# Fitting a minibinder to a PadR family regulator

A tyrosine juts from a helix of the target, a PadR family transcriptional regulator from Actinomycetes, offering a ring to lean on and a hydroxyl for hydrogen bonding. Around it lie glycines, an aspartate and several arginines. A helical minibinder of 64 residues covers this site.

Target sequence: MQEPTFLILTALAAEPAHGYGVIRAVETLSNGDVVLRPGTLYGALDRLAEQGLVEVDREEAIDGRLRRYYRLTDSGAAALAAQVARLRRNADAAEARLRRPAGGPALGPAQPGMA

Starting binder: MSPKAREFFAKVHEFEDSTSIERKRELLDELKRMAEEDPNALPNGPGRQKIIIGDLEEILAKLQ

Modelled complex:
């Protein structure tokens, strides 16, 4: 699962949202690192709907503007939970590899191939 | 993708790429005119152009 897709599903897990609302939520969730372009958002939502992971929640007219709200399906929630579990396992593995043993030697083992 | 759908998304991409508030507003006006002239230009049902235009309007309003 790509990071923008993960963030879209995460945004919709809190509550249904319309397109601009998803763009704002993704930016907030990523601390500004991911700012979705509108065209990218619509393509992603089309694919997620085709996969049964999101669906239209409702449409409404506000100040002459038509809004379409999307929501996470049960399958979408399951896919998100599975990705959370995968990301957690990968983060734990990386963190463990970054730690050095207490009291270990200052010099690491020999490094083959990098003279 | 139909020629009309390609034209619509080309203008959406131009809106995304423009750094000028005035140009973004002009592109939105063109998108609205296109949606009025051909309400069924996009696949997946009527009103999709208006949904997209509405989201672009909110983006532009935030920039001002």
């Amino acid at each position: 699962m790509q990071e923008p897709t993960f963030l879209i599903l995460t945004a919709l897990a809190a509550e249904p949202a319309h397109g601009y609302g998803v763009i704002r939520a993704v930016e907030t969730l990523s601390n500004g690192d991911v700012v979705l372009r509108p065209g990218t958002l619509y393509g992603a939502l089309d694919r997620l709907a085709e996969q049964g992971l999101v669906e239209v929640d409702r449409e409404e007219a506000i100040d002459g503007r038509l809004r379409r709200y999307y929501r996470l399906t049960d399958s979408g929630a399951a896919a998100l939970a599975a990705q959370v579990a995968r990301l957690r396992r990968n983060a734990d593995a990386a963190e463990a590899r970054l730690r050095r043993p207490a009291g270990g030697p200052a010099l690491g083992p020999a490094q083959p191939g990098m003279a | 993708m139909s020629p009309k759908a390609r034209e619509f998304f080309a203008k959406v991409h131009e809106f995304e790429d423009s750094t000028s508030i005035e140009r973004k507003r002009e592109l939105l006006d063109e998108l609205k005119r296109m949606a009025e002239e051909d309400p069924n230009a996009l696949p997946n049902g009527p009103g999709r152009q208006k949904i997209i235009i509405g989201d672009l309007e909110e983006i532009l309003a935030k920039l001002q």

All structures and binding outcomes here are computed predictions, not measurements. Each design mutates the incumbent, the best binder so far.

At the start, the binder's first helix pairs Glu16 and Asp17 with target Arg37. Its third helix sets Ile52 against target Tyr42, and Ile51 against the strand carrying target Leu66 and Arg68.

## Design 1

What happens when the binder's third helix takes Arg48 to Gln and Asp55 to Thr?

Result: Computed binding goes up, and this design becomes the incumbent. Position 48 trades a salt bridge with target Asp46 for a hydrogen bond to target Arg68. Thr55 gives up a hydrogen bond to the backbone of target Tyr20, keeps one to Tyr42, and rests against both rings and Pro38. Threonine may suit this partly nonpolar patch better than a charged side chain, although the two mutations cannot be judged separately.

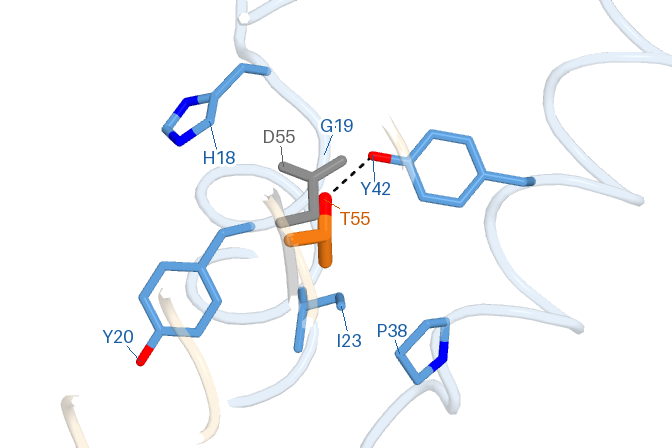
Asp55 to Thr, with the old side chain gray, the new one orange, and target residues including Tyr20, Pro38 and Tyr42 blue. In every panel, a dashed line is a polar contact in that particular model; some don't hold up in repeat predictions, and the text doesn't count them.

## Design 2

How does Ile52 to Phe, in the same helix, fare?

Result: It is expected to hurt badly, so Ile52 stays. Isoleucine lies against target Tyr42, while phenylalanine also reaches target Pro38 and Gly39. The added contacts do not explain the loss; perhaps the rigid ring fits the space poorly.

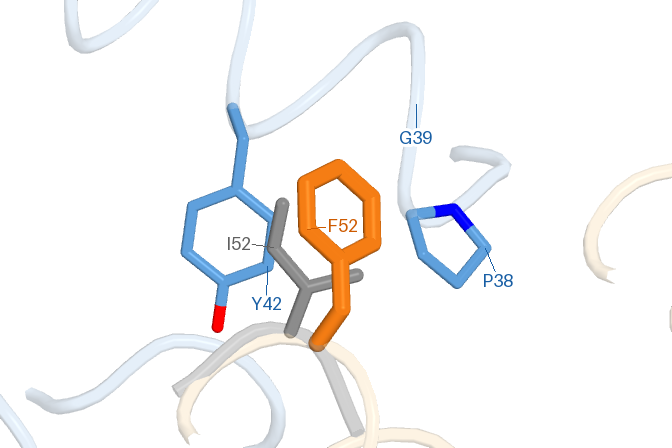
Ile52 to Phe beside target Pro38, Gly39 and Tyr42.

## Design 3

What follows from Asn44 to Phe in the loop before the third helix, with Glu58 to Asn in that helix?

Result: The calculation strongly disfavors the pair, and neither is kept. In the incumbent, Asn44 hydrogen bonds to target Asp46, while Glu58 meets target His18 and Tyr20 and forms a salt bridge with Arg67. The variant cannot be placed reliably, so the loss of these polar partnerships is only a plausible cause.

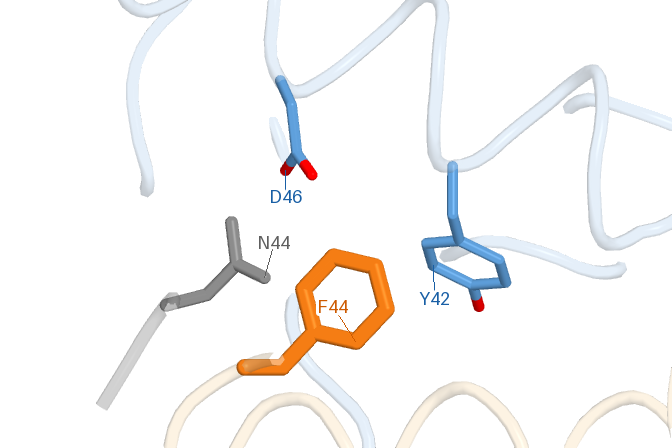
Asn44 to Phe, laid onto the earlier design's pose, near target Tyr42 and Asp46.

## Design 4

Suppose the third helix takes Gln48 to Arg, Thr55 to Ser and Glu57 to Arg: what then?

Result: A much weaker binder is expected, and the incumbent stands. No trustworthy pose emerges, but the old contacts offer clues. Glu57 pairs with target Arg65 and Gln48 with target Arg68, so both new arginines could face like charges. Serine also lacks the methyl group that may help Thr55 nestle among target Tyr20, Pro38 and Tyr42.

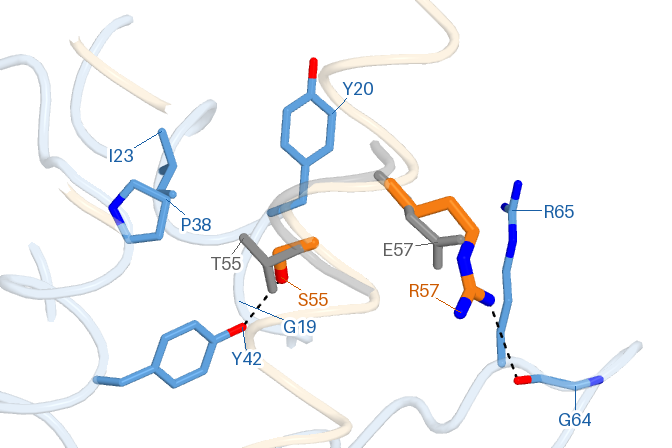
Thr55 to Ser and Glu57 to Arg, with target Tyr20, Pro38, Tyr42 and Arg65.

## Design 5

What does Glu16 to Lys do in the first helix?

Result: Computed binding falls sharply, and Glu16 is retained. The glutamate forms a salt bridge with target Arg37 and accepts a hydrogen bond from the backbone of target Gly39. A lysine side chain can do neither, which probably explains why the variant finds no dependable pose.

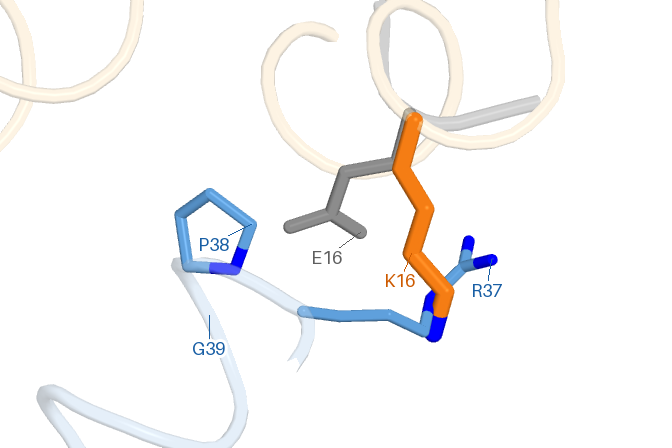
Glu16 to Lys, overlaid on the earlier design's pose, by target Arg37, Pro38 and Gly39.

## Design 6

How do Glu36 to Ala in the second helix, Asn44 to Ala in the loop and Ile59 to Val in the third helix work together?

Result: The modelled interaction gets stronger, and all three carry forward. Position 36 has no lasting target contact before or after. Ala44 loses the side-chain hydrogen bond to target Asp46, and Val59 only grazes target Tyr20, where isoleucine lay against Tyr20 and Pro38.

The binder also shifts. Its Thr55 loses the hydrogen bond to target Tyr42, but its Phe9 settles onto target Tyr42, Gly43 and Asp46. Smaller side chains may permit this new seating, though no one mutation can be credited.

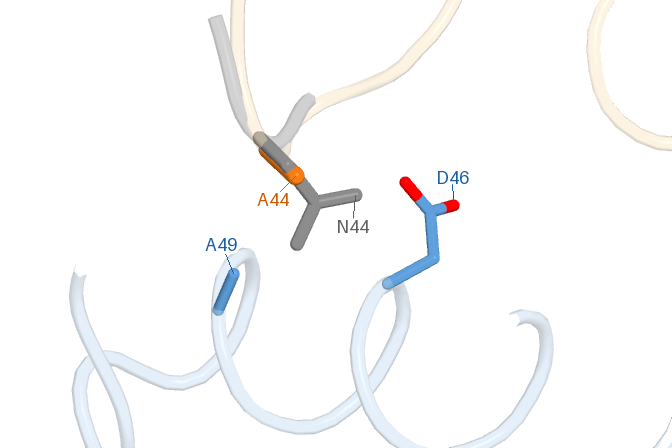
Asn44 to Ala near target Asp46 and Ala49, with the old binder laid onto the new pose.

## Design 7

What comes of Asp17 to His in the first helix and Gln48 to Arg in the third?

Result: The pair is expected to hurt and is dropped. His17 touches target Arg37 without the aspartate's salt bridge. Arg48 pairs with target Asp46 but abandons glutamine's hydrogen bonds to target Arg68 and Tyr70. The pose moves again and binder Phe9 loses its packing, so the regained salt bridge apparently cannot cover the losses.

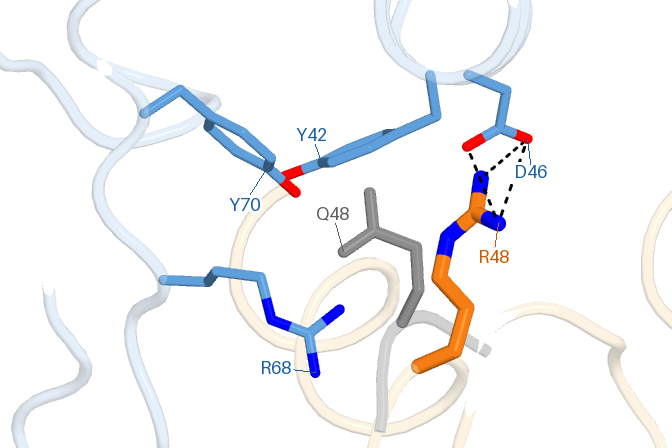
Gln48 to Arg among target Tyr42, Asp46, Arg68 and Tyr70.

## Design 8

Where do Glu16 to Asp, Gln48 to Val and Thr55 to Tyr lead?

Result: Computed binding drops steeply, leaving the incumbent in place. With the pose uncertain, any explanation is tentative. Aspartate may be too short to reach both target Arg37 and Gly39, valine cannot replace glutamine's hydrogen bonds to target Arg68 and Tyr70, and tyrosine may crowd threonine's place beside target Pro38.

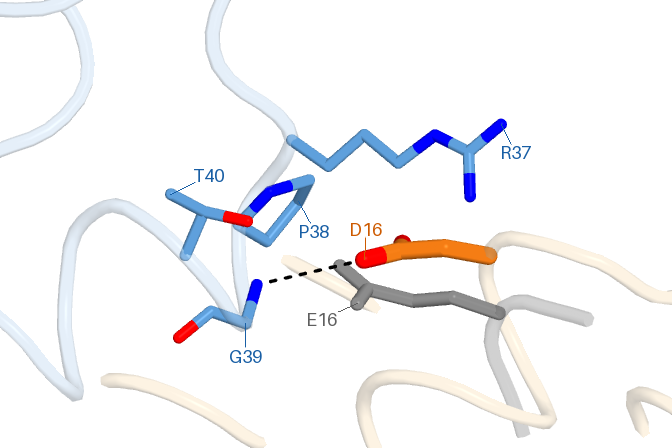
Glu16 to Asp alongside target Arg37, Pro38, Gly39 and Thr40.

## Design 9

What if Ala44 to Leu and Gly45 to Ala in the loop accompany Thr55 to Gly?

Result: This design is heavily disfavored by the calculation and is set aside. Leu44 lies against target Ala49, Val56 and Tyr70, where alanine made only glancing contact, and position 45 still just brushes the target. Gly55, however, loses threonine's contacts with target Tyr20, Pro38 and Tyr42. That gap, plus glycine's tendency to loosen helices, may outweigh the added packing.

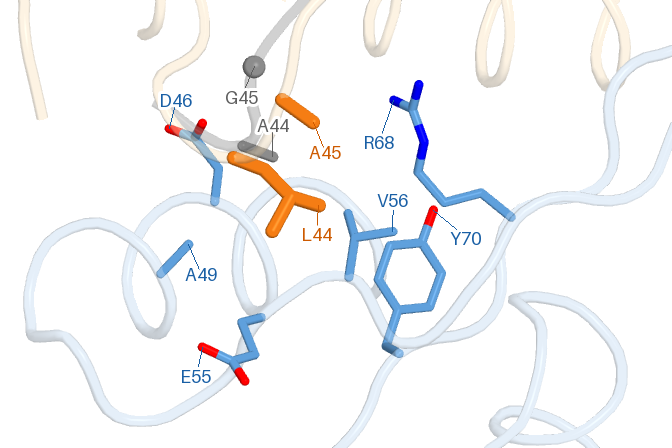
Ala44 to Leu and Gly45 to Ala, with target Ala49, Val56, Arg68 and Tyr70.

## Design 10

What is the effect of Pro43 to Ala in the loop?

Result: This design is expected to be a stronger binder and takes over as the incumbent. Proline sits against target Asp46 and Glu50. Alanine rests on target Ala49 and Glu50 and makes a backbone hydrogen bond to Asp46. Replacing proline frees a backbone NH and relaxes the loop, which plausibly allows that bond. Binder Met1 also gains contact with target Gly43.

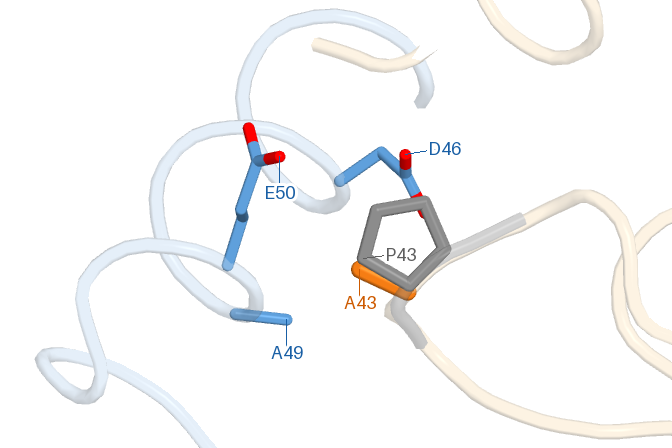
Pro43 to Ala next to target Asp46, Ala49 and Glu50.

## Design 11

How does the binder respond to Phe9 to Asn and Asp17 to Tyr in the first helix, plus Gly54 to Gln in the third?

Result: The modelled interaction weakens, and none is adopted. Asn9 scarcely reaches the patch of target Tyr42, Gly43 and Asp46 that phenylalanine covers. Tyr17 leans on target Arg37, but the salt bridges from binder positions 16 and 17 disappear. Gln54 adds a hydrogen bond to the backbone of target Leu66, seemingly too little to compensate.

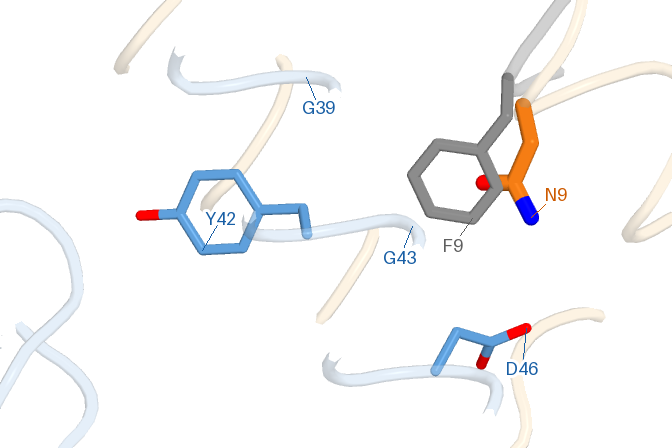
Phe9 to Asn facing target Gly39, Tyr42, Gly43 and Asp46.

## Design 12

What about Gly45 to Tyr in the loop?

Result: Computed binding goes down, so Gly45 remains. Glycine merely skims target Arg68, whereas tyrosine spreads over a patch including target Leu45, Ala49, Val56 and Tyr70. Meanwhile binder Leu42 leaves target Asp46, and binder Ala43 loses its backbone bond to Asp46 and its contact with Ala49. The ring seems to gain surface by displacing its neighbors.

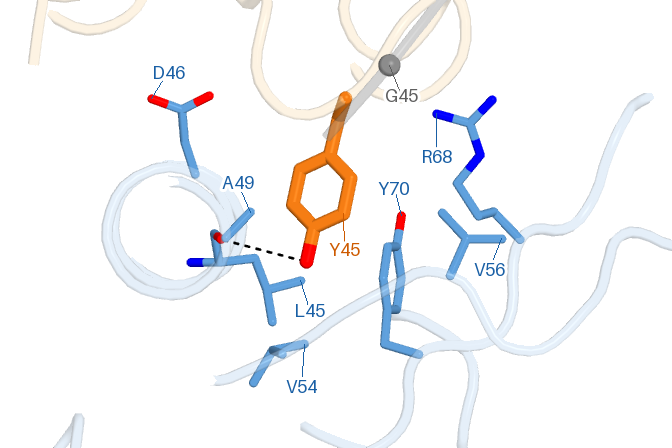
Gly45 to Tyr amid target Leu45, Asp46, Ala49, Val56 and Tyr70.

## Design 13

How do Glu16 to Trp, Gly54 to Gln and Thr55 to Leu compare with the incumbent?

Result: The calculation disfavors them, and they are discarded. Trp16 lies on target Arg37 and Pro38 but lacks glutamate's salt bridge and its hydrogen bond to target Gly39, a likely cost. Gln54 again bonds to the backbone of target Leu66, and Leu55 touches target Pro38 as threonine does.

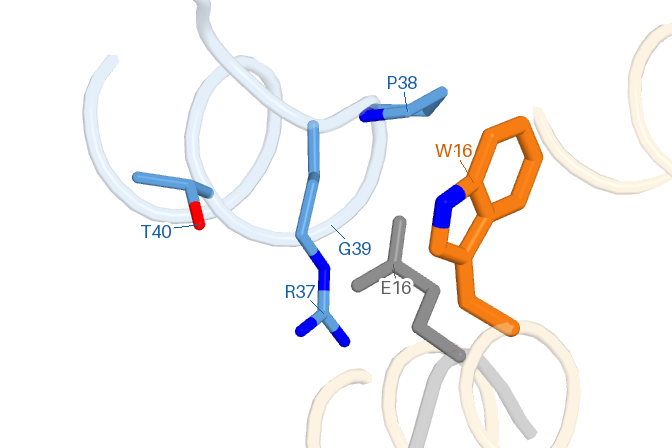
Glu16 to Trp beside target Arg37, Pro38, Gly39 and Thr40.

## Design 14

What does Gly54 to Asp bring to the third helix?

Result: Computed binding is essentially unchanged, and the incumbent keeps its place. Both residues only brush target Arg65. Despite the opposite charges, the aspartate forms no salt bridge, which may be why it makes so little difference.

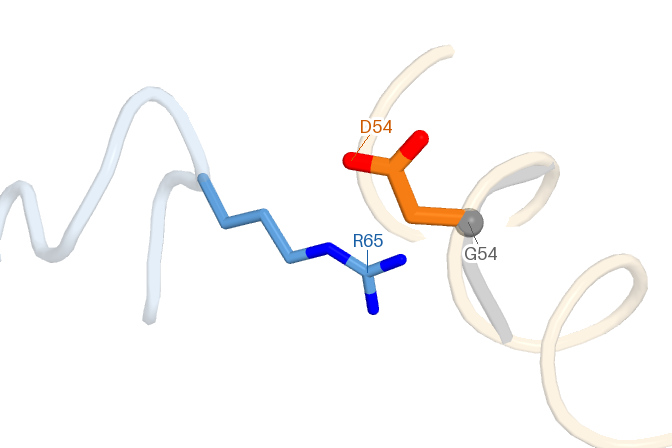
Gly54 to Asp near target Arg65.

## Design 15

What happens with Glu16 to Arg, Leu42 to Ile in the loop, and Ile52 to Ala?

Result: The modelled interaction becomes far weaker, and nothing carries forward. The binder's placement is unreliable. Arg16 would bring a like charge to target Arg37, as lysine would in Design 5, and alanine offers target Tyr42 less surface than Ile52 does. Whether binder Ile42 could keep leucine's contact with target Asp46 is unresolved.

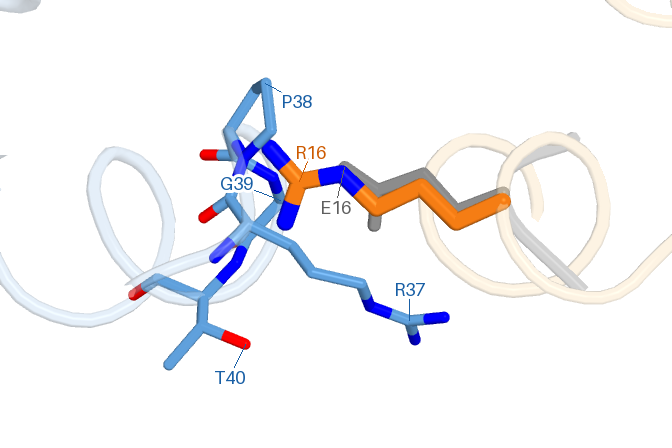
Glu16 to Arg, placed onto the earlier design's pose, with target Arg37 through Thr40.

## Design 16

How do Phe9 to Leu, Glu16 to Ser and Leu42 to Asp turn out?

Result: Together they are expected to hurt greatly, and the incumbent holds. Leu9 only grazes target Gly39, vacating phenylalanine's patch around target Gly43. Ser16 touches target Arg37 without a salt bridge. Binder Asp42 loses leucine's contact with target Asp46, possibly through repulsion between the acids, and binder Met1 loses contacts too.

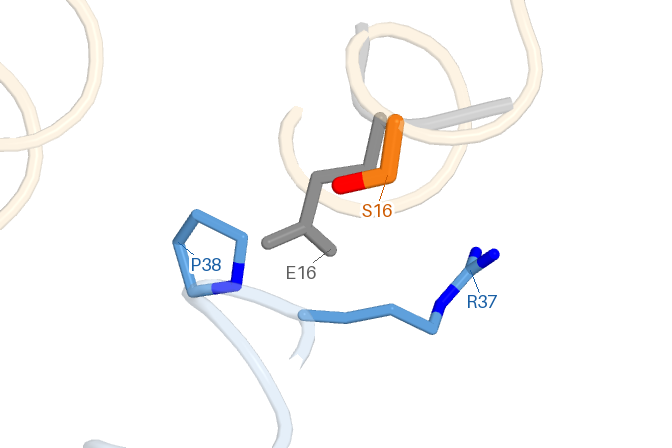
Glu16 to Ser by target Arg37 and Pro38, with the old binder laid onto the new pose.

## Design 17

What does Ala43 to Leu do in the loop?

Result: A weaker binder is expected, so Ala43 stays. Leucine preserves the backbone hydrogen bond to target Asp46 and the contact with Glu50, but no longer meets target Ala49. This suggests that alanine's close fit matters alongside its backbone bond.

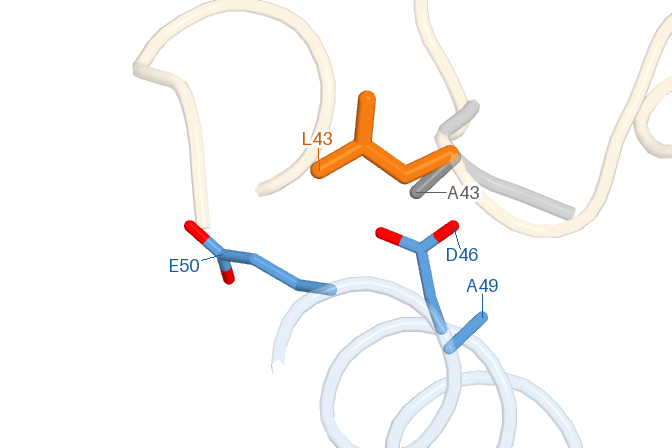
Ala43 to Leu with target Asp46, Ala49 and Glu50.

## Design 18

What follows from Leu42 to Pro and Ile52 to Glu?

Result: Computed binding goes far down, and both are rejected. Binder Pro42 loses leucine's contact with target Asp46, the pose shifts, and binder Met1 leaves target Gly43, Arg47 and Glu50. Glu52 still meets target Tyr42, but puts a charge where a hydrocarbon sat. That mismatch or a constrained loop could be responsible.

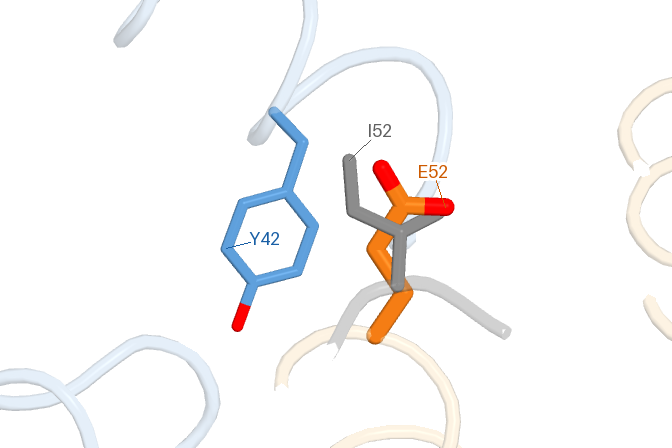
Ile52 to Glu against target Tyr42.

## The overall best

Design 10 is the best and is expected to be a far stronger binder than the start. It carries Glu36 to Ala, Pro43 to Ala, Asn44 to Ala, Arg48 to Gln, Asp55 to Thr and Ile59 to Val.

Final binder: MSPKAREFFAKVHEFEDSTSIERKRELLDELKRMAAEDPNALAAGPGQQKIIIGTLEEVLAKLQ

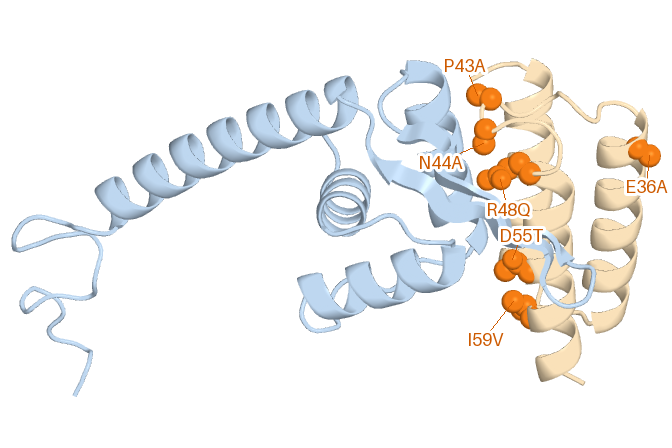
The whole final complex, with the target pale blue, the binder pale orange, and side chains that differ from the start as orange spheres.

## What this target wants

The predictions favor nonpolar cover for target Tyr42, supplied by the binder's aromatic Phe9 and aliphatic Ile51 and Ile52. Shape appears to matter, since phenylalanine at position 52 is strongly disfavored on its own. Nearby, compact Thr55 on the binder meets target Pro38, although its alternatives are tested only alongside other mutations.

Around that center, they favor acidic or neutral polar partners for the target's arginines. Binder Glu16 and Asp17 pair with target Arg37, binder Glu58 pairs with target Arg65, and binder Gln48 hydrogen bonds to target Arg68 and Tyr70. The evidence is clearest for Glu16, where a charge reversal is tested alone.

In the binder's loop, they favor small residues at positions 43 to 45, which seem to let the backbone bond to target Asp46 and Arg68. They argue against positive charges facing the target's arginines, against proline at position 43, and against bulky side chains that gain contact at their neighbors' expense.